Nanobody mutants against a Polynucleobacter HicB-like antitoxin

The target is a HicB-like antitoxin domain-containing protein from a Polynucleobacter toxin-antitoxin system.

Target sequence: MIQYPATLMRDGDYILVTFKDVPEAITFGETEKDALEKAVEALETALSFYVEANKDFPRPSIMTSGEKMVCVLETNIYSIRQAQNSS

Starting nanobody, numbered sequentially along the chain: QVQLQESGGGLVQAGGSLRLSCAASGRIFGDNLVGWFRQAPGKEREFVAAVIWSIPITYNADSVKGRFTISRDNAKNTVSLQMNSLKPEDTAVYYCAASDPDRNSLYFLQYWGQGTQVTVSS

Predicted complex (target, then binder):
Amino acid sequence: MIQYPATLMRDGDYILVTFKDVPEAITFGETEKDALEKAVEALETALSFYVEANKDFPRPSIMTSGEKMVCVLETNIYSIRQAQNSS
Amino acid sequence: QVQLQESGGGLVQAGGSLRLSCAASGRIFGDNLVGWFRQAPGKEREFVAAVIWSIPITYNADSVKGRFTISRDNAKNTVSLQMNSLKPEDTAVYYCAASDPDRNSLYFLQYWGQGTQVTVSS
């Protein structure tokens, strides 16, 4: 299990999620729950490209005030790359 | 594939304005996210602004709220960043990034431009 800090930015009815250590992982949702669920999938997808490129995963930063830690499983990351529709 | 090219960077005095453009070759459709990031020397890349391509929903980092405006032009397949009231702290390489429209997957920024330098002098 690996964790990265996420920033949630609310603007009206939508919440954007960004990751300072994994800028490729970005998503949004209509609620915090929806946005965080999508954030897990976005992070897993972004990290699957690190695997494809033979790159080490970014080192997680220390969480600061206002951030939330998002956890992903390495097994889920590898499962994404084994899907028939990978690029 | 999507290829991104930034333009509009340069040297400007504090209090001035610049408009950055990001031209995409290829398709950007659906609920794609297009965003601007910046990286100052010795710092990590940070989020600046994003827009959802199909719906003009925009986000700005707190540090640029009220000063920067992101916009899109579907007909020209471009995204712009209007930067007003520039400060020396805005000095950085600015990168355009976009999600993959053809994967019909969750948003993550697969495509990145080469970056354009913005330098704000006092």

Every structure and outcome here comes from computation, with nothing measured in an assay.

According to the prediction, D31Y with Y59F makes the binder worse at holding the target. In the starting design, Asp31 in CDR1 only grazes target Phe28, while Tyr59 in CDR2 lies against target Asp11, Tyr14, Ile15 and Leu16. The mutant cannot be placed reliably, so its contacts offer no explanation. The starting design remains the template, the best design so far, on which each new mutant is built.

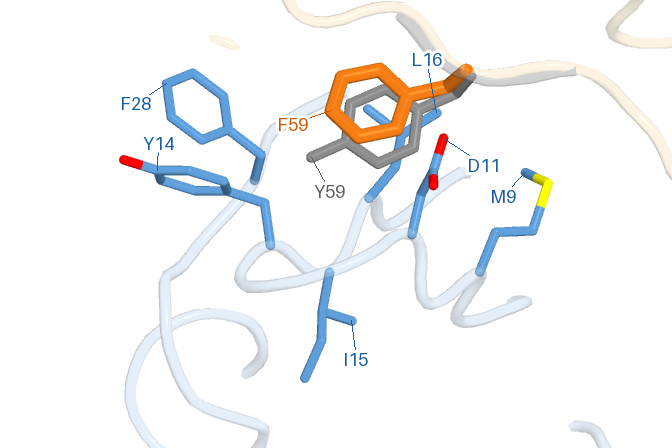
Y59F, laid onto the starting pose near target Asp11, Tyr14, Leu16 and Phe28, with the old side chain gray, the new one orange and target residues blue. Throughout, dashed lines are the polar contacts of just the one model drawn; the description keeps to bonds found in a majority of the models.

From what the model says, Y59F alone likely enhances binding greatly. Phe59 keeps the tyrosine's partners and adds target Phe28, while binder Phe108 gains target Glu24. A ring without a hydroxyl plausibly settles better on this largely hydrophobic strand surface. The result also points to D31Y as the liability in the previous pair. Y59F enters the template.

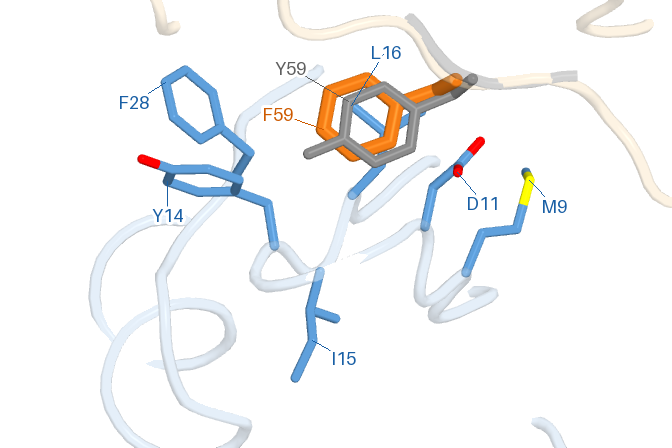
Y59F beside target Asp11, Tyr14, Ile15, Leu16 and Phe28.

Logged T58K, L106P and F108Y. Predicted affinity for the target: improved. Position 58 in CDR2 stays marginal, brushing target Asp11. In CDR3, Leu106 had a backbone hydrogen bond to target Thr27 and touched Phe28; Pro106 instead meets target Glu41 and Ala42, and binder Ser105 now bonds to Thr27. Tyr108 keeps the phenylalanine's place against target Glu24, Ala46 and Phe49. Proline may steady the loop, but credit cannot be divided. All three are carried forward.

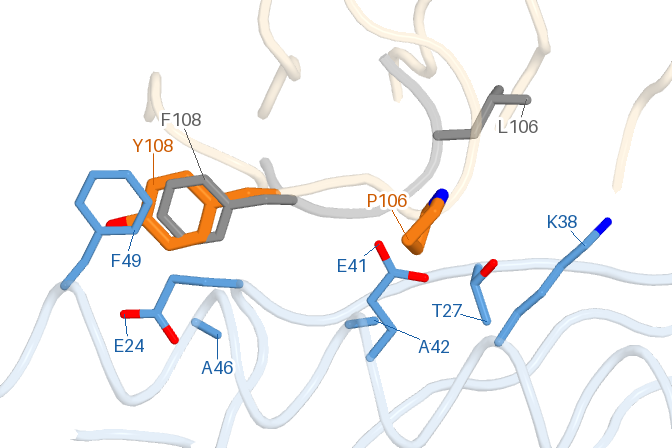
F108Y and L106P near target Glu24, Thr27, Glu41, Ala42, Ala46 and Phe49.

The Y108E mutant's affinity is estimated to be lower than the template's. The glutamate touches target Thr45 and Phe49 but loses Glu24 and Ala46. It probably covers the nonpolar helix face less well than a ring, and its charge may be unwelcome near target Glu24. Tyr108 stays.

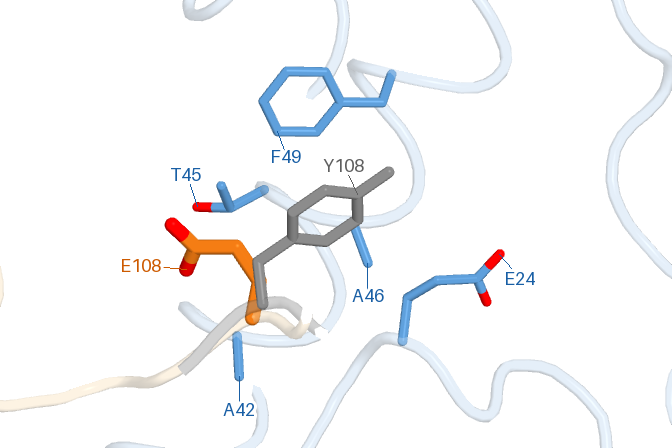
Y108E with target Glu24, Thr45, Ala46 and Phe49.

According to the prediction, L33S with S54G makes the binder better at holding the target. Leu33 in CDR1 touched target Ile26, whereas Ser33 has no lasting contact, nor does position 54 before or after. The surrounding CDR2 contacts shift: Ile52 gains target Leu16 and Ile26, and Ile55 gains Tyr14, while Ile57 and Phe59 release target Phe28 and Asn60 loses a backbone hydrogen bond to Asp11. The smaller residues may let the loop reseat. Both join the template.

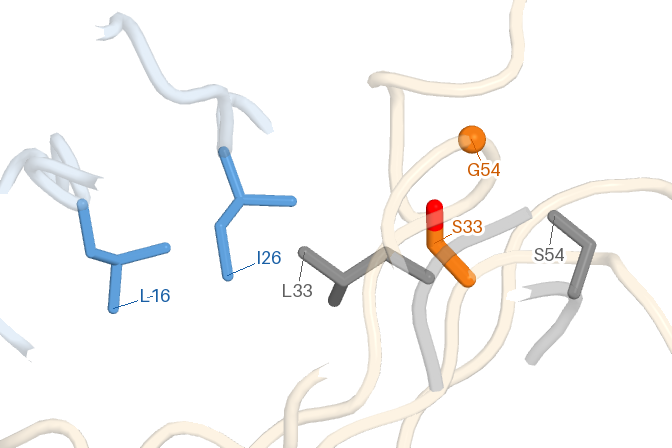
L33S and S54G with target Leu16 and Ile26.

From what the model says, Y107P with L109N likely diminishes binding severely. In the template, Tyr107 and Leu109 of CDR3 make backbone-to-backbone hydrogen bonds with target Ile26 and Glu24, respectively, along a strand edge. No dependable pose emerges for the mutant. Proline lacks an amide hydrogen and may break that pairing, while asparagine removes a hydrophobic side chain. Neither is kept.

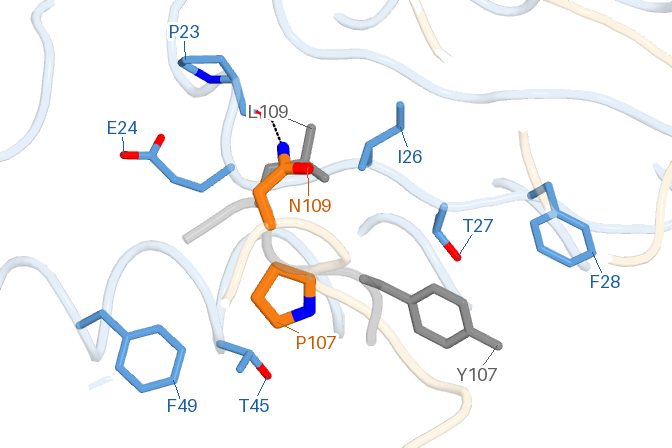
Y107P and L109N near target Glu24, Ile26, Thr27 and Phe28.

Logged I55R. Predicted affinity for the target: about unchanged. Like isoleucine, the CDR2 arginine rests against target Tyr14 and Phe28, and it adds a hydrogen bond to Tyr14 and a salt bridge to Glu30. However, binder Glu44 loses its salt bridge to target Lys20, and binder Tyr107 leaves Phe28. Gains and losses may cancel. The template keeps Ile55.

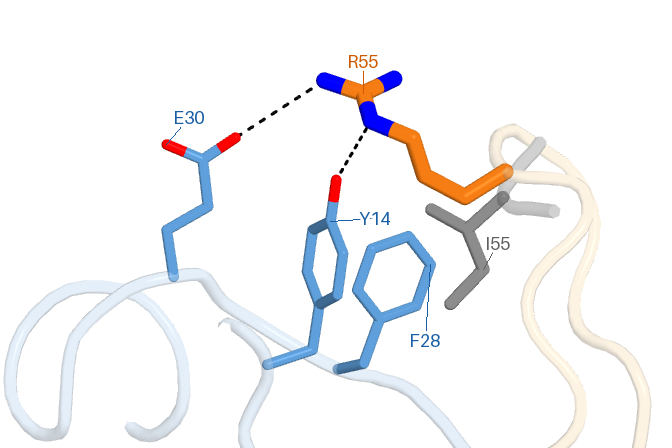
I55R with target Tyr14, Phe28 and Glu30.

The Y107K mutant's affinity is estimated to be far below the template's. The backbone bond to target Ile26 survives, but the side chain leaves target Thr27 and Phe28 for Glu41 and Ala42, forming a salt bridge with Glu41. That charge pair apparently cannot replace the ring's fit against the strand. Tyr107 stays.

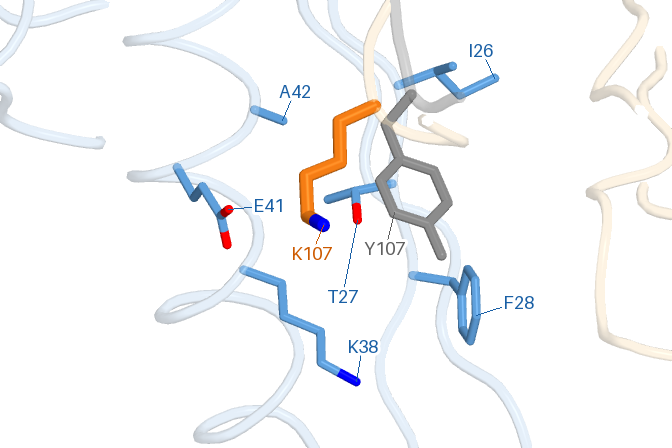
Y107K with target Ile26, Thr27, Phe28, Glu41 and Ala42.

According to the prediction, I57Y, F59Y and Y108F together make the binder much worse at holding the target. Position 57 trades target Asp11 and Tyr14 for Gly12. Tyr59 keeps its neighbors and adds a hydrogen bond to the backbone of target Tyr14, and Phe108 keeps the tyrosine's partners. The binder's Glu44 salt bridge also disappears. Bulk at 57 and the restored hydroxyl at 59 are both plausible costs. The template is unchanged.

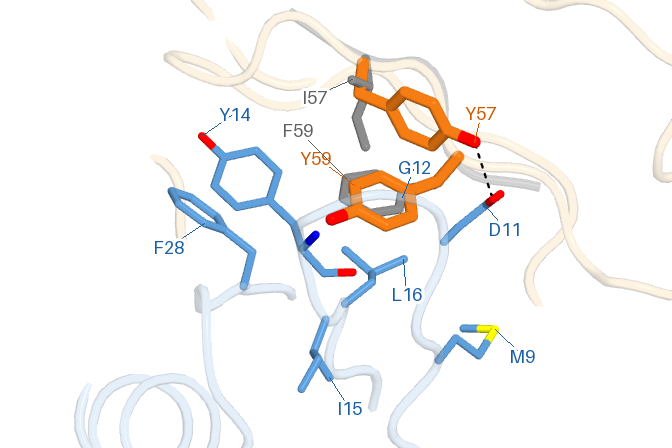
F59Y and I57Y near target Asp11, Gly12, Tyr14 and Leu16.

From what the model says, F59I likely diminishes binding. Isoleucine still reaches target Asp11 and Leu16 but loses Tyr14, and new contacts from binder Pro56, Asn60 and Ala61 do not compensate. Hydrophobicity alone seems insufficient here, and the flat ring's reach probably matters too. Phe59 stays.

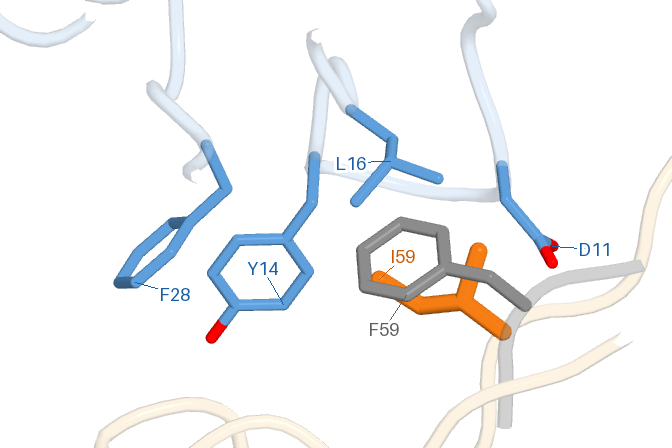
F59I with target Asp11, Tyr14, Leu16 and Phe28.

Logged R103V and Y107P. Predicted affinity for the target: much worsened. Position 103 in CDR3 has no persistent contact in either form. Pro107 touches target Ile26 but loses the backbone bond to it, along with the contacts to Thr27 and Phe28. Disrupted strand pairing is the likely cause, though R103V is not tested alone. Both are dropped.

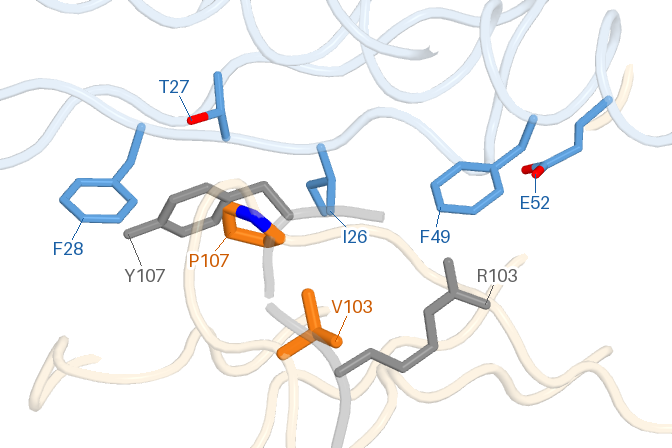
Y107P and R103V with target Ile26, Thr27, Phe28 and Phe49.

The affinity of the I57T, N104T mutant is estimated to be higher than the template's. Thr57 keeps target Asp11 and gives up Tyr14, position 104 in CDR3 has no stable contact either way, and binder Glu44 loses its salt bridge to target Lys20. A small polar residue may suit the aspartate's surroundings, but the contacts do not explain the gain. Both mutations enter the template.

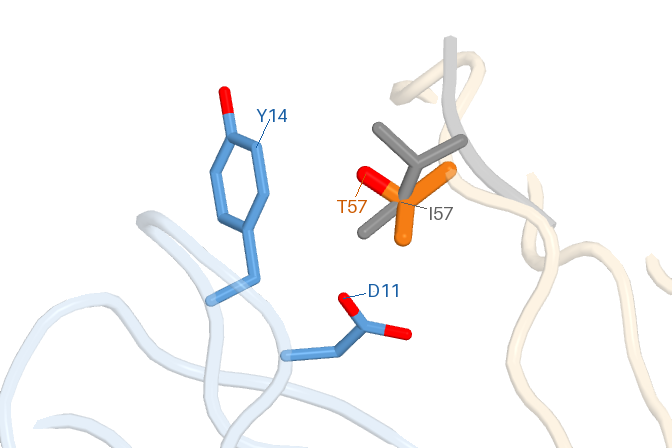
I57T beside target Asp11 and Tyr14.

According to the prediction, I52F, I55G and Y107H together make the binder far worse at holding the target. Phe52 keeps the isoleucine's contacts with target Leu16, Ile26 and Phe28 and adds Thr27. Gly55 abandons target Tyr14 and Phe28. His107 retains the backbone pairing and hydrogen bonds to target Thr27, but exchanges Phe28 for Ala42. Lost hydrophobic contact at 55 and 107 may outweigh the additions. None is kept.

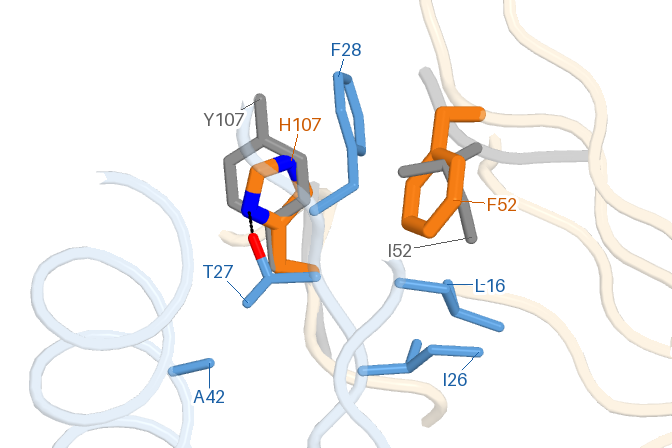
Y107H and I52F with target Leu16, Ile26, Thr27, Phe28 and Ala42.

From what the model says, Y108N likely diminishes binding. Asparagine keeps target Phe49 but loses Glu24 and Ala46, and binder Trp112 also comes away from Glu24. Since a neutral replacement falls short as glutamate did, the missing ring is a likelier explanation than charge alone. Tyr108 stays.

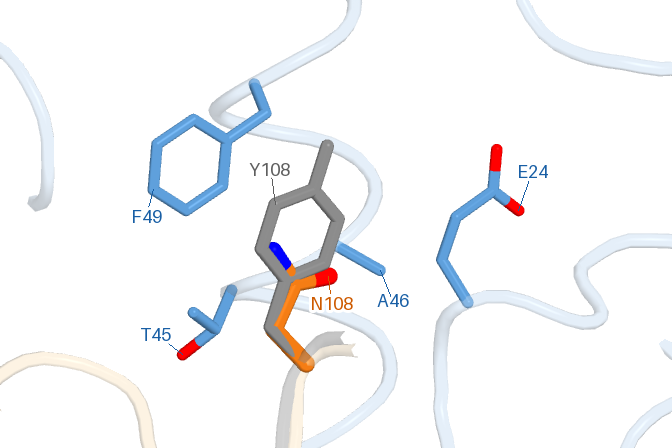
Y108N with target Glu24, Thr45, Ala46 and Phe49.

Logged Y107Q and Y108S. Predicted affinity for the target: worsened. Gln107 holds the backbone bond to target Ile26 but moves from Thr27 and Phe28 to Ala42, and Ser108 only skims the surface the tyrosine covered. Binder Gln110 picks up target Phe49, apparently too little to replace the rings. The template stands.

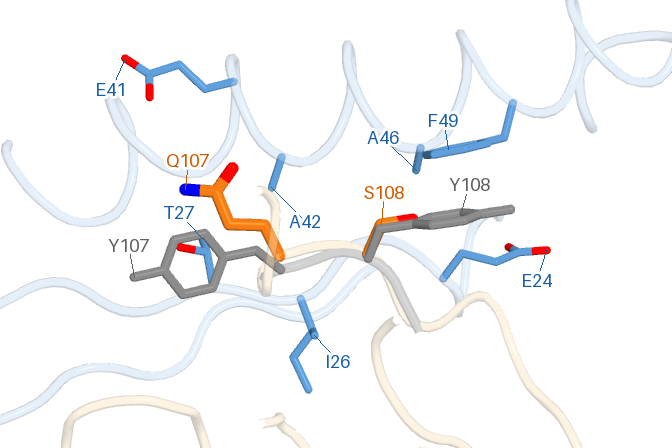
Y107Q and Y108S near target Glu24, Ile26, Thr27, Ala42, Ala46 and Phe49.

The affinity of the Y108W, L109F mutant is estimated to be well below the template's. Trp108 has the same partners as tyrosine. Phe109 keeps the backbone bond to target Glu24 and the contact with Ile26, but no longer nestles against Glu24. These small changes hardly explain so large a drop, though the bigger side chains may crowd the site. Neither is adopted.

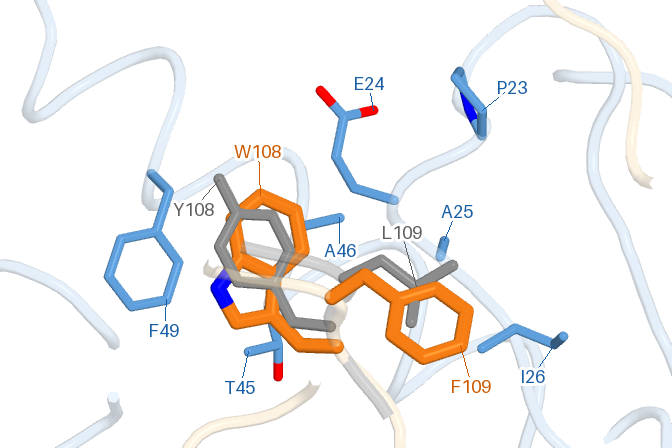
Y108W and L109F with target Glu24, Ile26, Ala46 and Phe49.

According to the prediction, F59Y with Y108F makes the binder worse at holding the target. Both restore starting residues. Tyr59 keeps target Asp11 and Leu16 but loses Tyr14, while the partners of position 108 do not change. This agrees with the earlier preference for Phe59, but leaves the value of the hydroxyl at 108 unresolved. The template is retained.

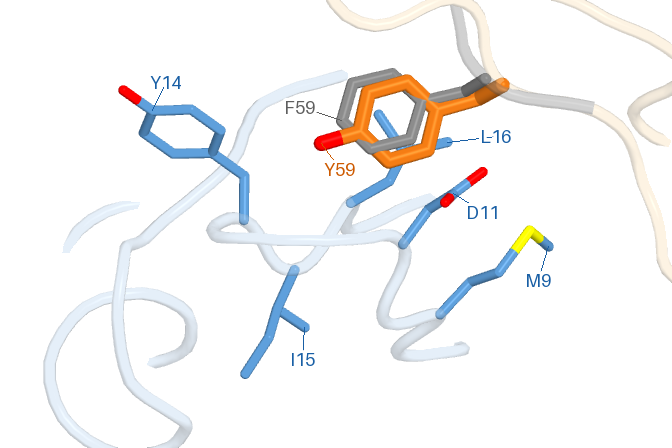
F59Y with target Asp11, Tyr14, Ile15 and Leu16.

From what the model says, I52W with Y107E likely diminishes binding sharply. Trp52, like phenylalanine before it, adds target Thr27 to the isoleucine's partners. Glu107 keeps the backbone bond but leaves target Thr27 and Phe28 for Ala42. This repeats the pattern seen with lysine and glutamine, so losing the ring is a likely cost, and the tryptophan's own effect is unknown. Both are dropped.

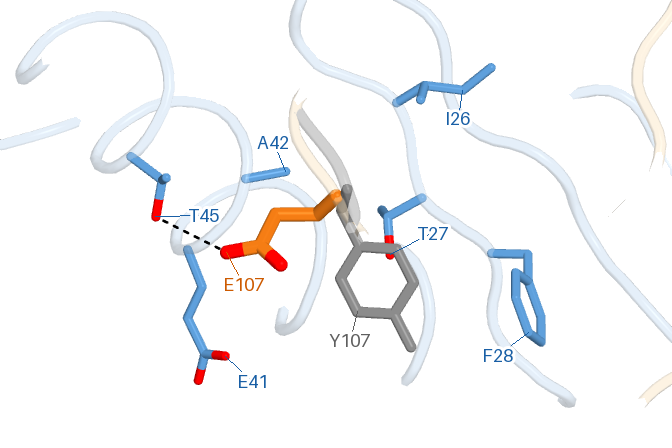
Y107E with target Ile26, Thr27, Phe28, Glu41 and Ala42.

Logged Y108W and L109N. Predicted affinity for the target: greatly worsened. Trp108 leaves the target helix and hydrogen bonds to the backbone of target Ile26. Asn109 loses Ile26 and bonds to the backbone of target Pro23 in place of Glu24. Binder Tyr107 loses its own bond to Ile26, suggesting that CDR3 has slipped out of register. Neither mutation is kept.

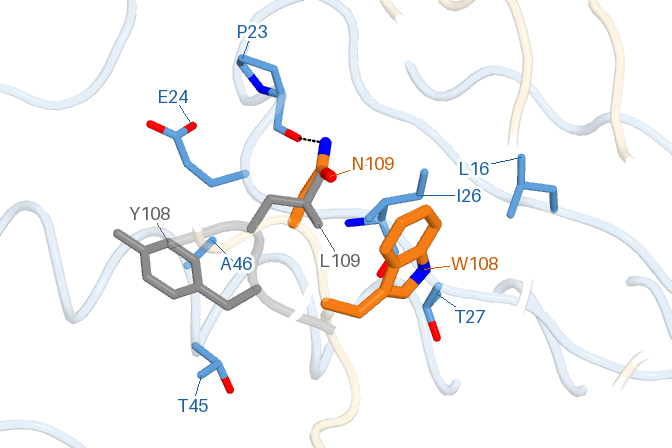
Y108W and L109N near target Pro23, Glu24, Ile26 and Ala46.

The best design is the template reached with I57T and N104T, which also carries L33S, S54G, T58K, Y59F, L106P and F108Y. It is predicted to bind far better than the starting nanobody, with a confidently modelled interface.

Final sequence: QVQLQESGGGLVQAGGSLRLSCAASGRIFGDNSVGWFRQAPGKEREFVAAVIWGIPTKFNADSVKGRFTISRDNAKNTVSLQMNSLKPEDTAVYYCAASDPDRTSPYYLQYWGQGTQVTVSS

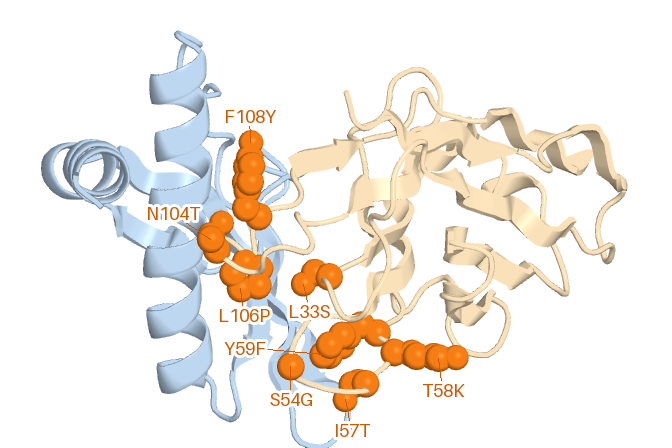
The final complex, with the target pale blue, the binder pale orange and the side chains that differ from the start as orange spheres.

The predictions favor a CDR3 that pairs with the target's strand edge, through backbone bonds from binder 107 to target Ile26 and from binder 109 to target Glu24. Position 107 does best as tyrosine against target Thr27 and Phe28, and 108 as a tyrosine-sized ring spanning target Glu24, Ala46 and Phe49. Leucine at 109 is the safest choice, although its replacements are only tried alongside other mutations.

On the target's strands, the predictions favor hydrophobic cover: binder Phe59 against target Asp11, Tyr14 and Leu16, Ile52 against target Leu16, Ile26 and Phe28, and a side chain at 55 that reaches target Tyr14 and Phe28, whether isoleucine or arginine. Framework Phe47 and Trp112, never varied, complete the interface near target Leu16 and Pro23, respectively. Small residues at binder 33, 54 and 57 accompany predicted gains, though none is isolated.

The predictions disfavor proline or charge at binder 107, small polar or acidic residues at 108, tyrosine or isoleucine at 59, and probably tyrosine at 31. Combinations that enlarge 52, 57 or 109, or put tryptophan at 108, also fare poorly. In these models, a new salt bridge or hydrogen bond does not make up for losing a well-placed ring.